A tryptophan sits on a helix of the target, an EthD domain-containing protein, beside a hydrophobic patch and the edge of a strand. A 94-residue helical minibinder is modelled against this site.

Target sequence: MKLFAFVKRKEGMSREDFLDYWHNSHGPLIRDTPGLGDRTVSYSQHPSAPEDRSGWDGVAVQEFAHWDDFIAMLGGEAGDAMRADEANFLDSSSIKVVFTGDAVHIIEPASGTDADIEP

Starting binder sequence: MNLEKIKELIRENVKELRKKGKEDKADAFEEVLEIVGKQDPLEIFIAILYAFVRANGGILQDDALKLVRVYQKAERGELKSDEEFIKEIVKQLR

In silico complex, binder last:
């Protein structure tokens, strides 16, 4: 199963500082913390385009093998650490989540060696 | 028996939420009435989570955390019945 977390940056934070923190501080925290990264099948960060007018600054996409991995992650000590870190760069009260099953790929993504594809 | 008592608790919560103008939460709890007949705590957890997502266009992470914590109490045996589980959910997500 996957979750899509819609986020807004912390009040008064520039977009540049937000992206730097998100990609270079919070992302590694998710990857490297026992109880976060080791419960996660995949994790990606999707910053909103600079031209976006929705009011969202980005979407985090996280995949779990089972609902129990999500429950243990969010409700455990590692989840407490994750939420504490979110307060450094997010409006924590506005984080909104939706849940999906597995992706259905209608058009398959290019292979991981896309550099071999000639223009 | 216990099912009808649980449904009445949810209906009372819906009335209170609508009276306070909390329509999105009221809609979510109203959807729970359709699913409360399930006895597996995990199935109840997932159904309530999706009811909030459907009613509100997503669930706030703070509400998801409250629901997760109530589920963890039930998993540890700290809630002795489905009635206690639902009462705790209503209390925390009110």
């Amino acid at each position: 199963m996957k979750l899509f977390a819609f986020v807004k940056r912390k009040e008064g934070m520039s977009r540049e500082d937000f992206l730097d923190y998100w990609h270079n501080s919070h992302g590694p925290l998710i990857r490297d913390t026992p109880g976060l990264g080791d419960r996660t099948v995949s994790y990606s960060q999707h910053p909103s385009a600079p031209e976006d007018r929705s009011g969202w600054d980005g979407v985090a996409v996280q995949e779990f093998a089972h609902w129990d991995d999500f429950i243990a992650m969010l409700g455990g000590e590692a989840g407490d650490a994750m939420r504490a870190d979110e307060a450094n760069f997010l409006d924590s009260s506005s984080i909104k989540v939706v849940f999906t099953g597995d992706a259905v790929h209608i058009i398959e993504p290019a292979s991981g060696t896309d550099a071999d594809i000639e223009p | 028996m216990n099912l009808e008592k649980i449904k009445e608790l949810i209906r009372e919560n819906v009335k209170e939420l609508r009276k306070k103008g909390k329509e999105d939460k009221a809609d979510a709890f109203e959807e729970v009435l359709e699913i409360v007949g399930k006895q597996d705590p995990l199935e109840i957890f997932i159904a309530i989570l999706y009811a909030f997502v459907r009613a509100n266009g997503g669930i706030l992470q703070d509400d998801a955390l409250k629901l997760v914590r109530v589920y963890q109490k039930a998993e540890r045996g700290e809630l002795k019945s489905d009635e206690e589980f639902i009462k705790e959910i209503v209390k925390q997500l009110r």

Both the structures and the changes in binding come from computer prediction rather than laboratory measurement. Each trial makes several swaps in the parent sequence, the best binder so far, which is replaced only when a variant ranks higher.

## Trial 1

What happens with Ala64Leu and Leu65Ile, where the alanine grazes target Leu74 and the leucine rests against target Leu74 and Arg83?

The pair is predicted to weaken binding. Leu64 reaches target Phe70, Leu74, Val97 and Phe99, and Ile65 keeps the old partners, but binder Val53 loses target Val98 and Phe99. The added bulk may prop the two surfaces apart.

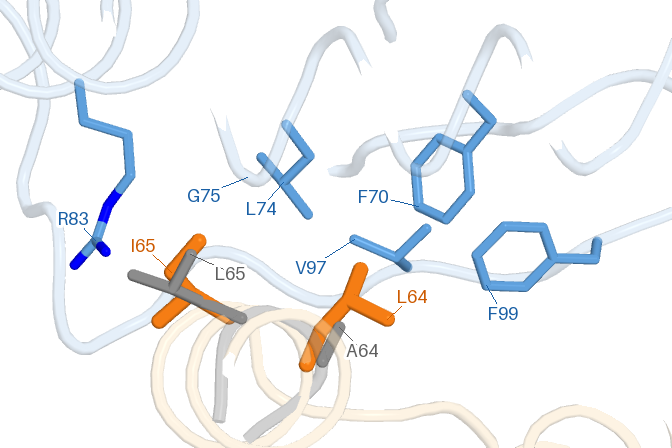
Ala64Leu and Leu65Ile near target Phe70, Leu74 and Arg83, with old side chains gray, new ones orange and target residues blue. Only one of the repeated predictions is pictured each time, with dashes for its possible hydrogen bonds; the text counts only contacts that most of the models share.

## Trial 2

Binder Leu49 and Tyr50 lie against target Trp67 and Phe99, while binder Val68 meets target Ile71. How do Leu49Lys, Tyr50Gln and Val68Ala fare?

They are predicted to be severely damaging, and the binder can no longer be placed reliably. Lost hydrophobic contact and a charge facing aromatic rings are plausible causes, though no swap is isolated.

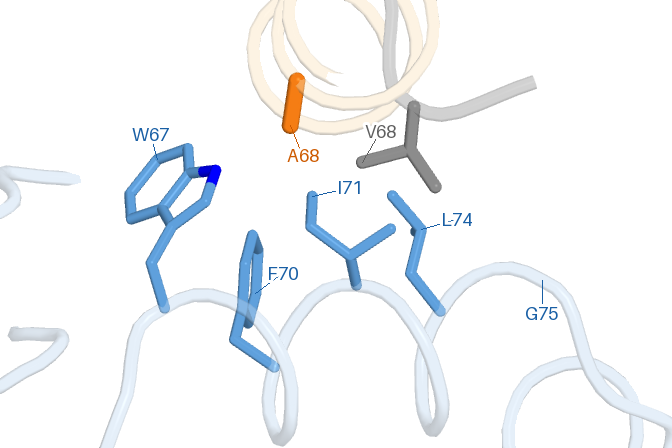
Val68Ala beside target Trp67, Ile71 and Leu74.

## Trial 3

Binder Leu3 lies outside the interface. Binder Gln61 touches target Leu74, Arg83 and Ile95, and hydrogen-bonds to target Glu86 and the Ile95 backbone. What do Leu3Val and Gln61Arg do?

They are predicted to be tolerated, with no clear gain. Arg61 keeps the backbone bond, forms a salt bridge with target Glu86 and trades target Leu74 for Val97. One long polar side chain apparently substitutes for another.

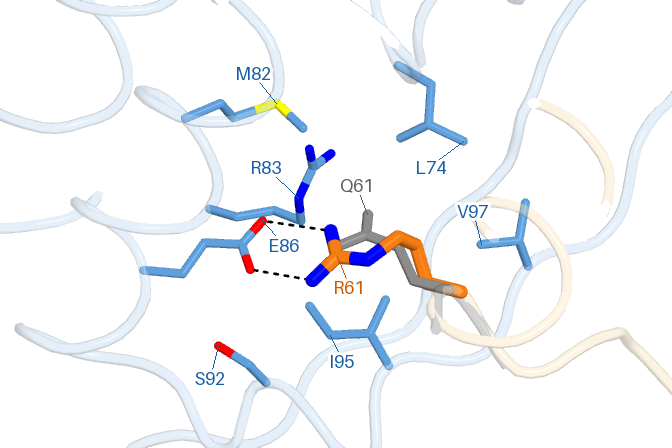
Gln61Arg among target Arg83, Glu86, Ile95 and Val97.

## Trial 4

What about Gly57Tyr, Gln61Ile and Gln72Phe? In the parent sequence, Gly57 skims target Lys96 and Val98, Gln61 bonds to target Glu86, and Gln72 meets target Ile71 and Gly75.

This variant ranks lower. The new aromatics find no additional partners, Ile61 cannot hydrogen-bond to target Glu86, and binder Arg69 loses its salt bridge to target Asp80. These polar losses may explain the decline.

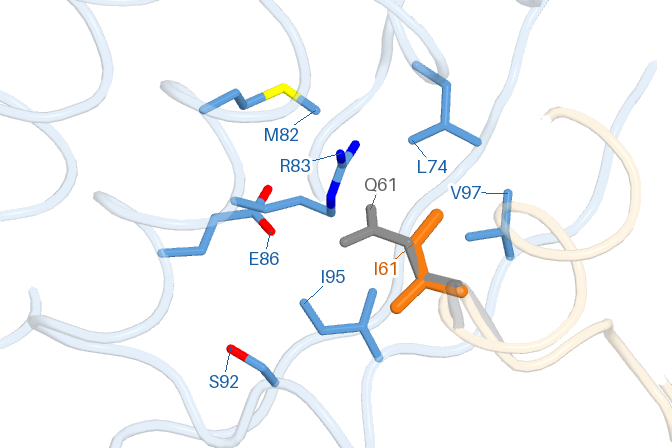
Gln61Ile near target Leu74, Glu86 and Ile95.

## Trial 5

Binder Leu42 brushes target Trp67, Asp68 and Ile71, binder Asn56 has a backbone hydrogen bond with target Lys96, and binder Asp62 just reaches target Ser93. What follows from Leu42Arg, Asn56Glu and Asp62Leu?

The set is computed to be highly unfavorable. With no dependable model of the complex, the contacts cannot say which swap is responsible.

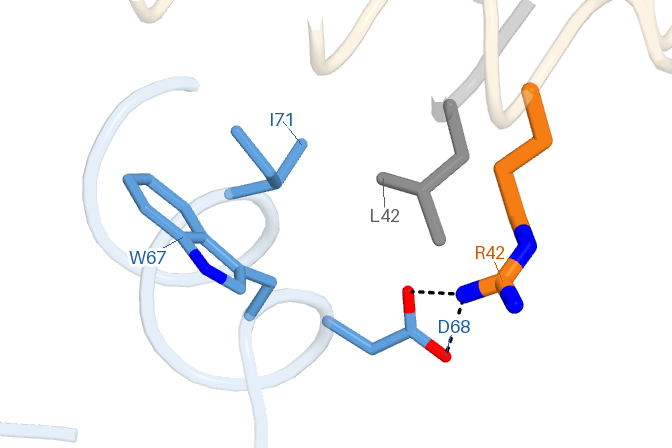
Leu42Arg beside target Trp67, Asp68 and Ile71.

## Trial 6

How does the binder respond to Ile46Leu and Leu60Ser, given that Ile46 presses on target Trp67 and Leu60 lightly contacts target Ser93 through Lys96?

The swaps are expected to reduce affinity sharply. Leu46 still meets target Trp67, but Ser60 only grazes target Ile95, and binder Gln61 loses its backbone bond to that residue. Leu60 may help hold the binder's loop in shape for backbone pairing.

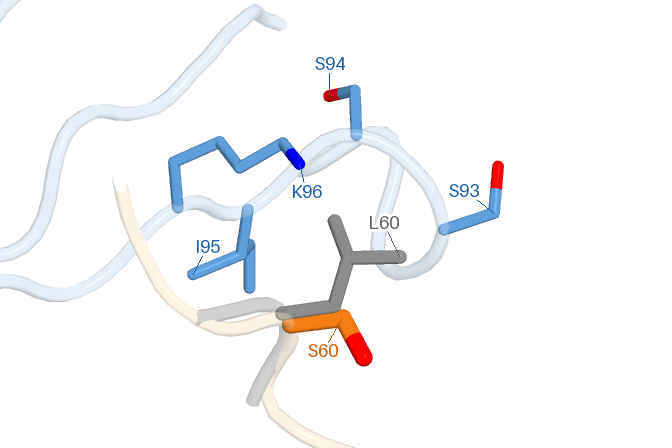
Leu60Ser alongside target Ser93, Ser94, Ile95 and Lys96.

## Trial 7

What if Leu42Lys, Ile46Leu, Tyr50Gln and Gln61Arg come together? The first three replace residues around target Trp67, and the last replaces the partner of target Glu86.

The ranking is essentially unchanged. Lys42 and Arg61 form salt bridges with target Asp68 and Glu86, Leu46 stays on target Trp67, and Gln50 largely withdraws from target Trp67 and Phe99. Gains may offset losses, but the result also suggests that Tyr50Gln and Ile46Leu did not cause the earlier large declines by themselves.

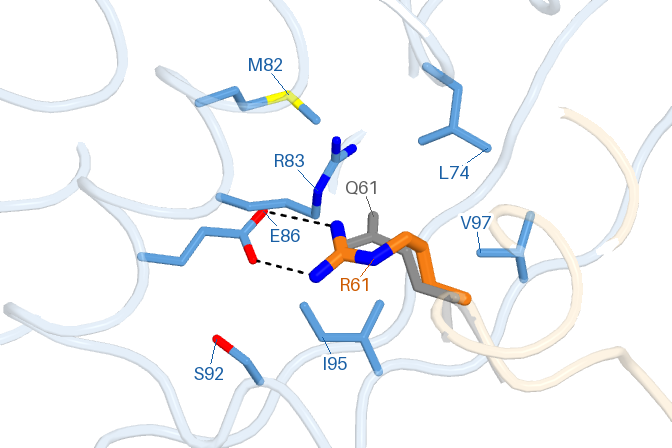
Gln61Arg with target Arg83, Glu86 and Ile95.

## Trial 8

Binder Phe45 leans on target Trp67 and Ile71, whereas binder Ile86 has no lasting target contact. Where do Phe45Val and Ile86Met lead?

The variant ranks higher and becomes the parent sequence. Neither new residue steadily touches the target, and binder Val53 and Gln72 lose target Phe99 and Ile71, respectively. The contacts do not explain the gain, though the Phe45 ring appears dispensable.

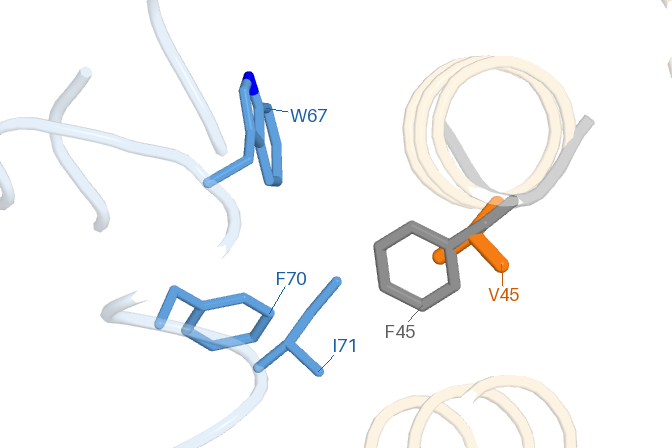
Phe45Val near target Trp67, Phe70 and Ile71.

## Trial 9

What comes of Glu34Lys, Ile35Val, Val70Ser and Ala74Leu, all at binder helix positions that make no consistent contact with the target?

Together they are predicted to be advantageous, and all four are carried forward. The new residues also stay off the interface, so any effect is presumably indirect, perhaps through the binder's own helix packing.

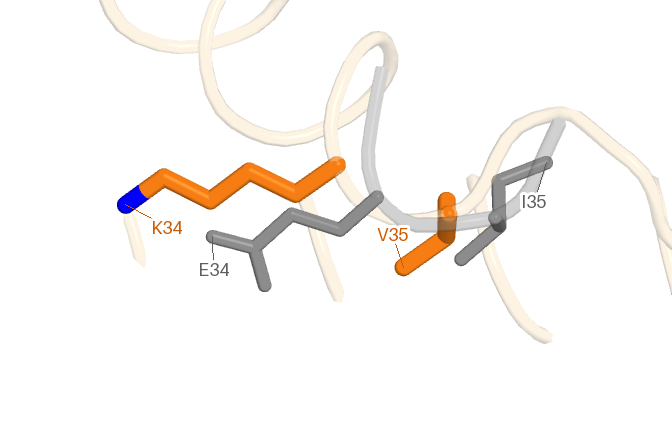
Glu34Lys and Ile35Val, with no target residue close enough to draw.

## Trial 10

Binder Leu65 lies against target Leu74 and Arg83, while binder Arg69 pairs with target Asp80 near the like charge of Arg83. How do Leu65Asp and Arg69Asn compare?

They are computed to be unfavorable. Asp65 keeps the old contacts and adds a salt bridge to target Arg83, but Asn69 leaves the interface. The new bridge may not repay the lost one, or the cost of a charge beside target Leu74.

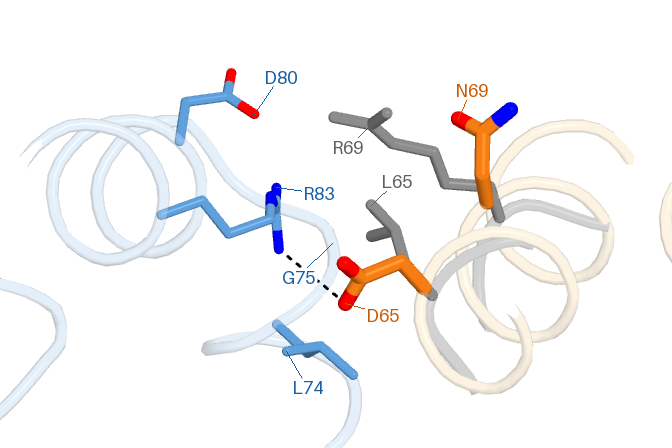
Leu65Asp and Arg69Asn near target Leu74, Asp80 and Arg83.

## Trial 11

Binder Ile46 contacts target Trp67, binder Ile59 meets target Val97 through both packing and backbone hydrogen bonding, and binder Tyr71 touches target Ile71. What is the effect of Ile46Leu, Ile59Thr and Tyr71Phe?

Binding is predicted to weaken greatly, and no reliable arrangement emerges. Since Ile46Leu appeared in a tolerated set and Phe71 keeps its ring, suspicion falls on the smaller, more polar Thr59, without proof.

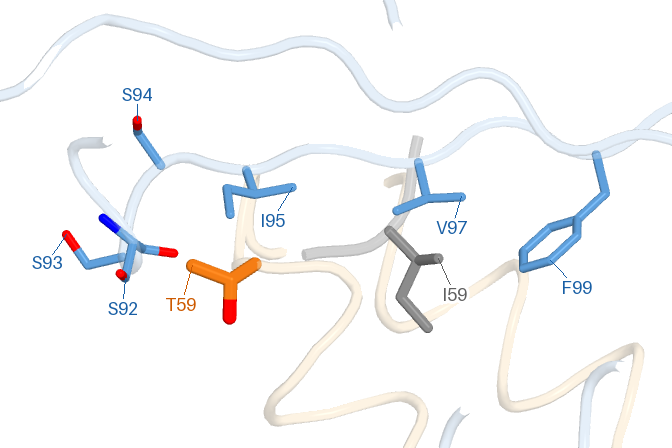
Ile59Thr near target Ile95, Val97 and Phe99, with the variant laid onto the earlier design's pose.

## Trial 12

What do Ala64Tyr and Gln72Leu bring, where the alanine scarcely reaches target Leu74 and the glutamine rests on target Gly75?

The design ranks far lower. Leu72 stays on target Gly75, and Tyr64 contacts target Phe70, Leu74, Val97 and Phe99. As with leucine in trial 1, more contact at binder position 64 accompanies a poorer result, which suggests limited room there.

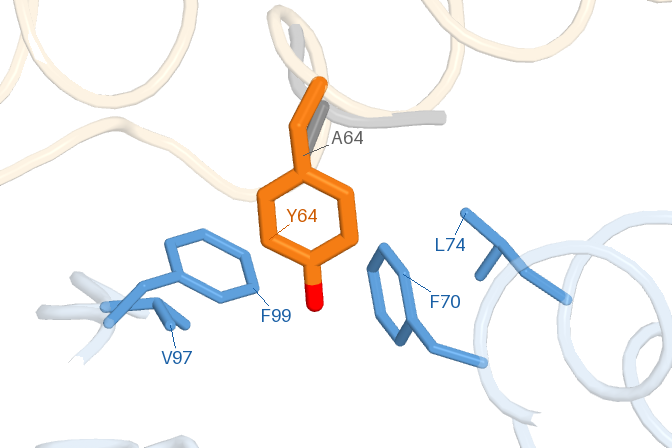
Ala64Tyr among target Phe70, Leu74, Val97 and Phe99.

## Trial 13

How do Ile46Arg, Ile59Tyr and Ala64Val turn out? The old residues meet target Trp67, Val97 and, faintly, Leu74, respectively.

The combination is predicted to be very damaging, leaving the binder's position uncertain. A charge beside the tryptophan or crowding near the strand could each contribute.

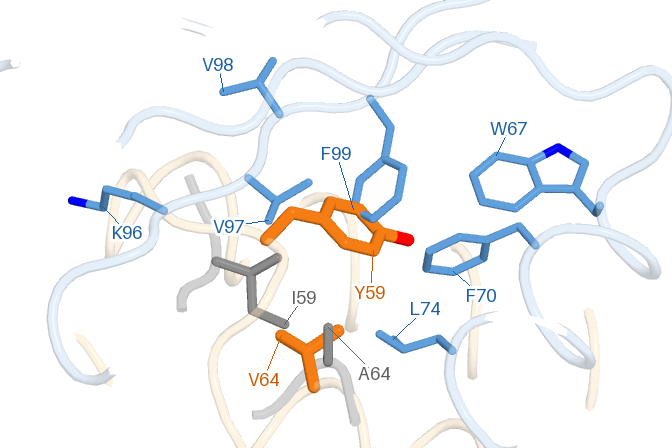
Ile59Tyr and Ala64Val, overlaid on the earlier design's pose, near target Phe70, Leu74, Val97 and Phe99.

## Trial 14

Binder Tyr50 covers target Trp67 and Phe99, binder Asn56 bonds to target Lys96, and binder Gln72 touches target Gly75. What results from Tyr50Ala, Asn56His and Gln72His?

Affinity is expected to fall steeply. His56 retains the backbone bond and His72 adds target Ile71, but Ala50 reaches neither aromatic ring. Uncovering those rings is a plausible cause, since the tolerated Gln50 still brushed them, although the histidines may share the blame.

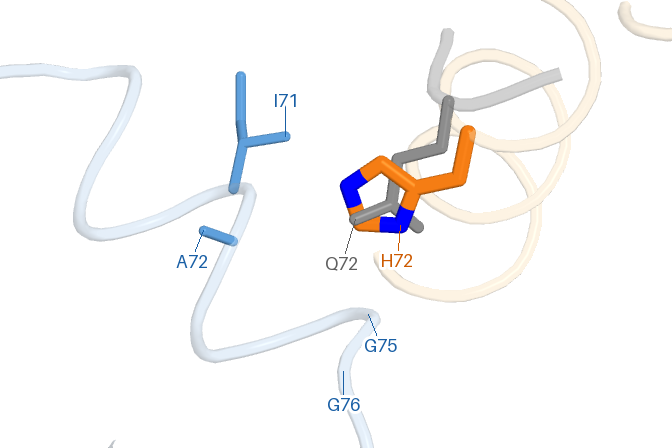
Gln72His beside target Ile71, Gly75 and Gly76.

## Trial 15

What happens with Gly58Tyr, Ile59Glu and Asp62Leu? Gly58 skirts target Lys96 through Val98, Ile59 pairs with target Val97, and Asp62 grazes target Ser92 and Ser93.

These swaps are computed to be strongly unfavorable, and no trustworthy complex is found. Glu59 would put a charge against hydrophobic residues, and replacing the glycine may strain the loop. Asp62Leu, also present in trial 5, cannot be cleared either.

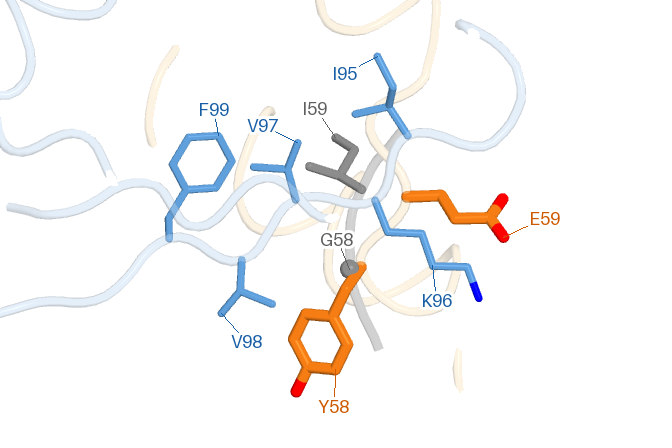
Ile59Glu and Gly58Tyr along target Ile95 through Phe99.

## Trial 16

In the parent sequence, Leu42 now rests on target Trp67, Leu49 on target Trp67 and Phe99, and Ile59 on target Val97. How do Leu42Ile, Leu49Phe and Ile59Tyr perform?

They rank much lower, with no well-defined placement on the target. All remain largely hydrophobic, so shape may be the problem, with rings fitting poorly where branched side chains sat.

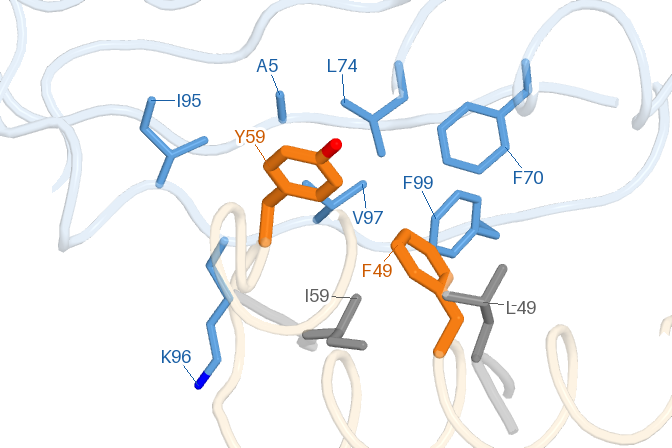
Ile59Tyr and Leu49Phe, superimposed on the earlier design's pose, near target Phe70, Val97 and Phe99.

## Trial 17

Binder Lys38 and Asp82 have no regular target partners, while binder Leu42 touches target Trp67. What do Lys38Tyr, Leu42Lys and Asp82Tyr change?

They are predicted to strengthen binding and are kept. Lys42 forms a salt bridge with target Asp68 and lies against target Ile71, while binder Gln72 gains a hydrogen bond to the backbone of target Gly75. Lysine's charged tip and hydrocarbon stem plausibly suit this rim, though the tyrosines, both off the interface, could contribute indirectly.

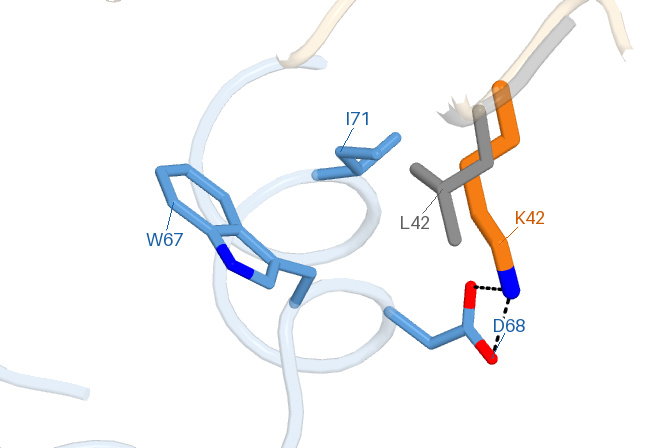
Leu42Lys beside target Trp67, Asp68 and Ile71.

## What the predictions favor

The best design overall combines the swaps of trials 8, 9 and 17. It ranks far higher than the start, and its interface is predicted with confidence.

Final binder sequence: MNLEKIKELIRENVKELRKKGKEDKADAFEEVLKVVGYQDPKEIVIAILYAFVRANGGILQDDALKLVRSYQKLERGELKSYEEFMKEIVKQLR

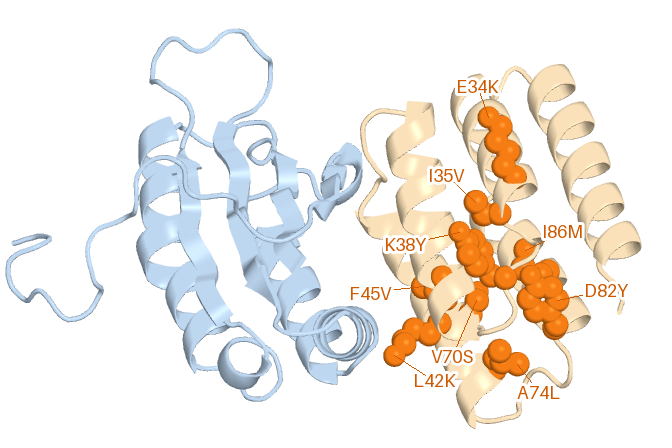
The whole final complex, with the target pale blue, the binder pale orange and side chains that differ from the start as orange spheres.

Because the swaps always came in groups, preferences at single positions are inferences. The predictions favor hydrophobic cover for target Trp67 and Phe99, supplied by binder Ile46, Leu49 and Tyr50, with binder Leu65 and Val68 against target Leu74. They also favor backbone pairing of binder Ile59 and Gln61 with target Val97 and Ile95. Every set that replaces binder Ile59 or Leu60 ranks far lower.

Around this core, the favored partners are long and polar: glutamine or arginine at binder position 61 for target Glu86, binder Arg69 for target Asp80, and binder Lys42 for target Asp68. Position 45 of the binder needs no aromatic ring, and changes outside the interface can help. The predictions argue against enlarging binder Ala64, cutting binder Tyr50 down to alanine, or putting charges or aromatic rings at binder positions 49 and 59.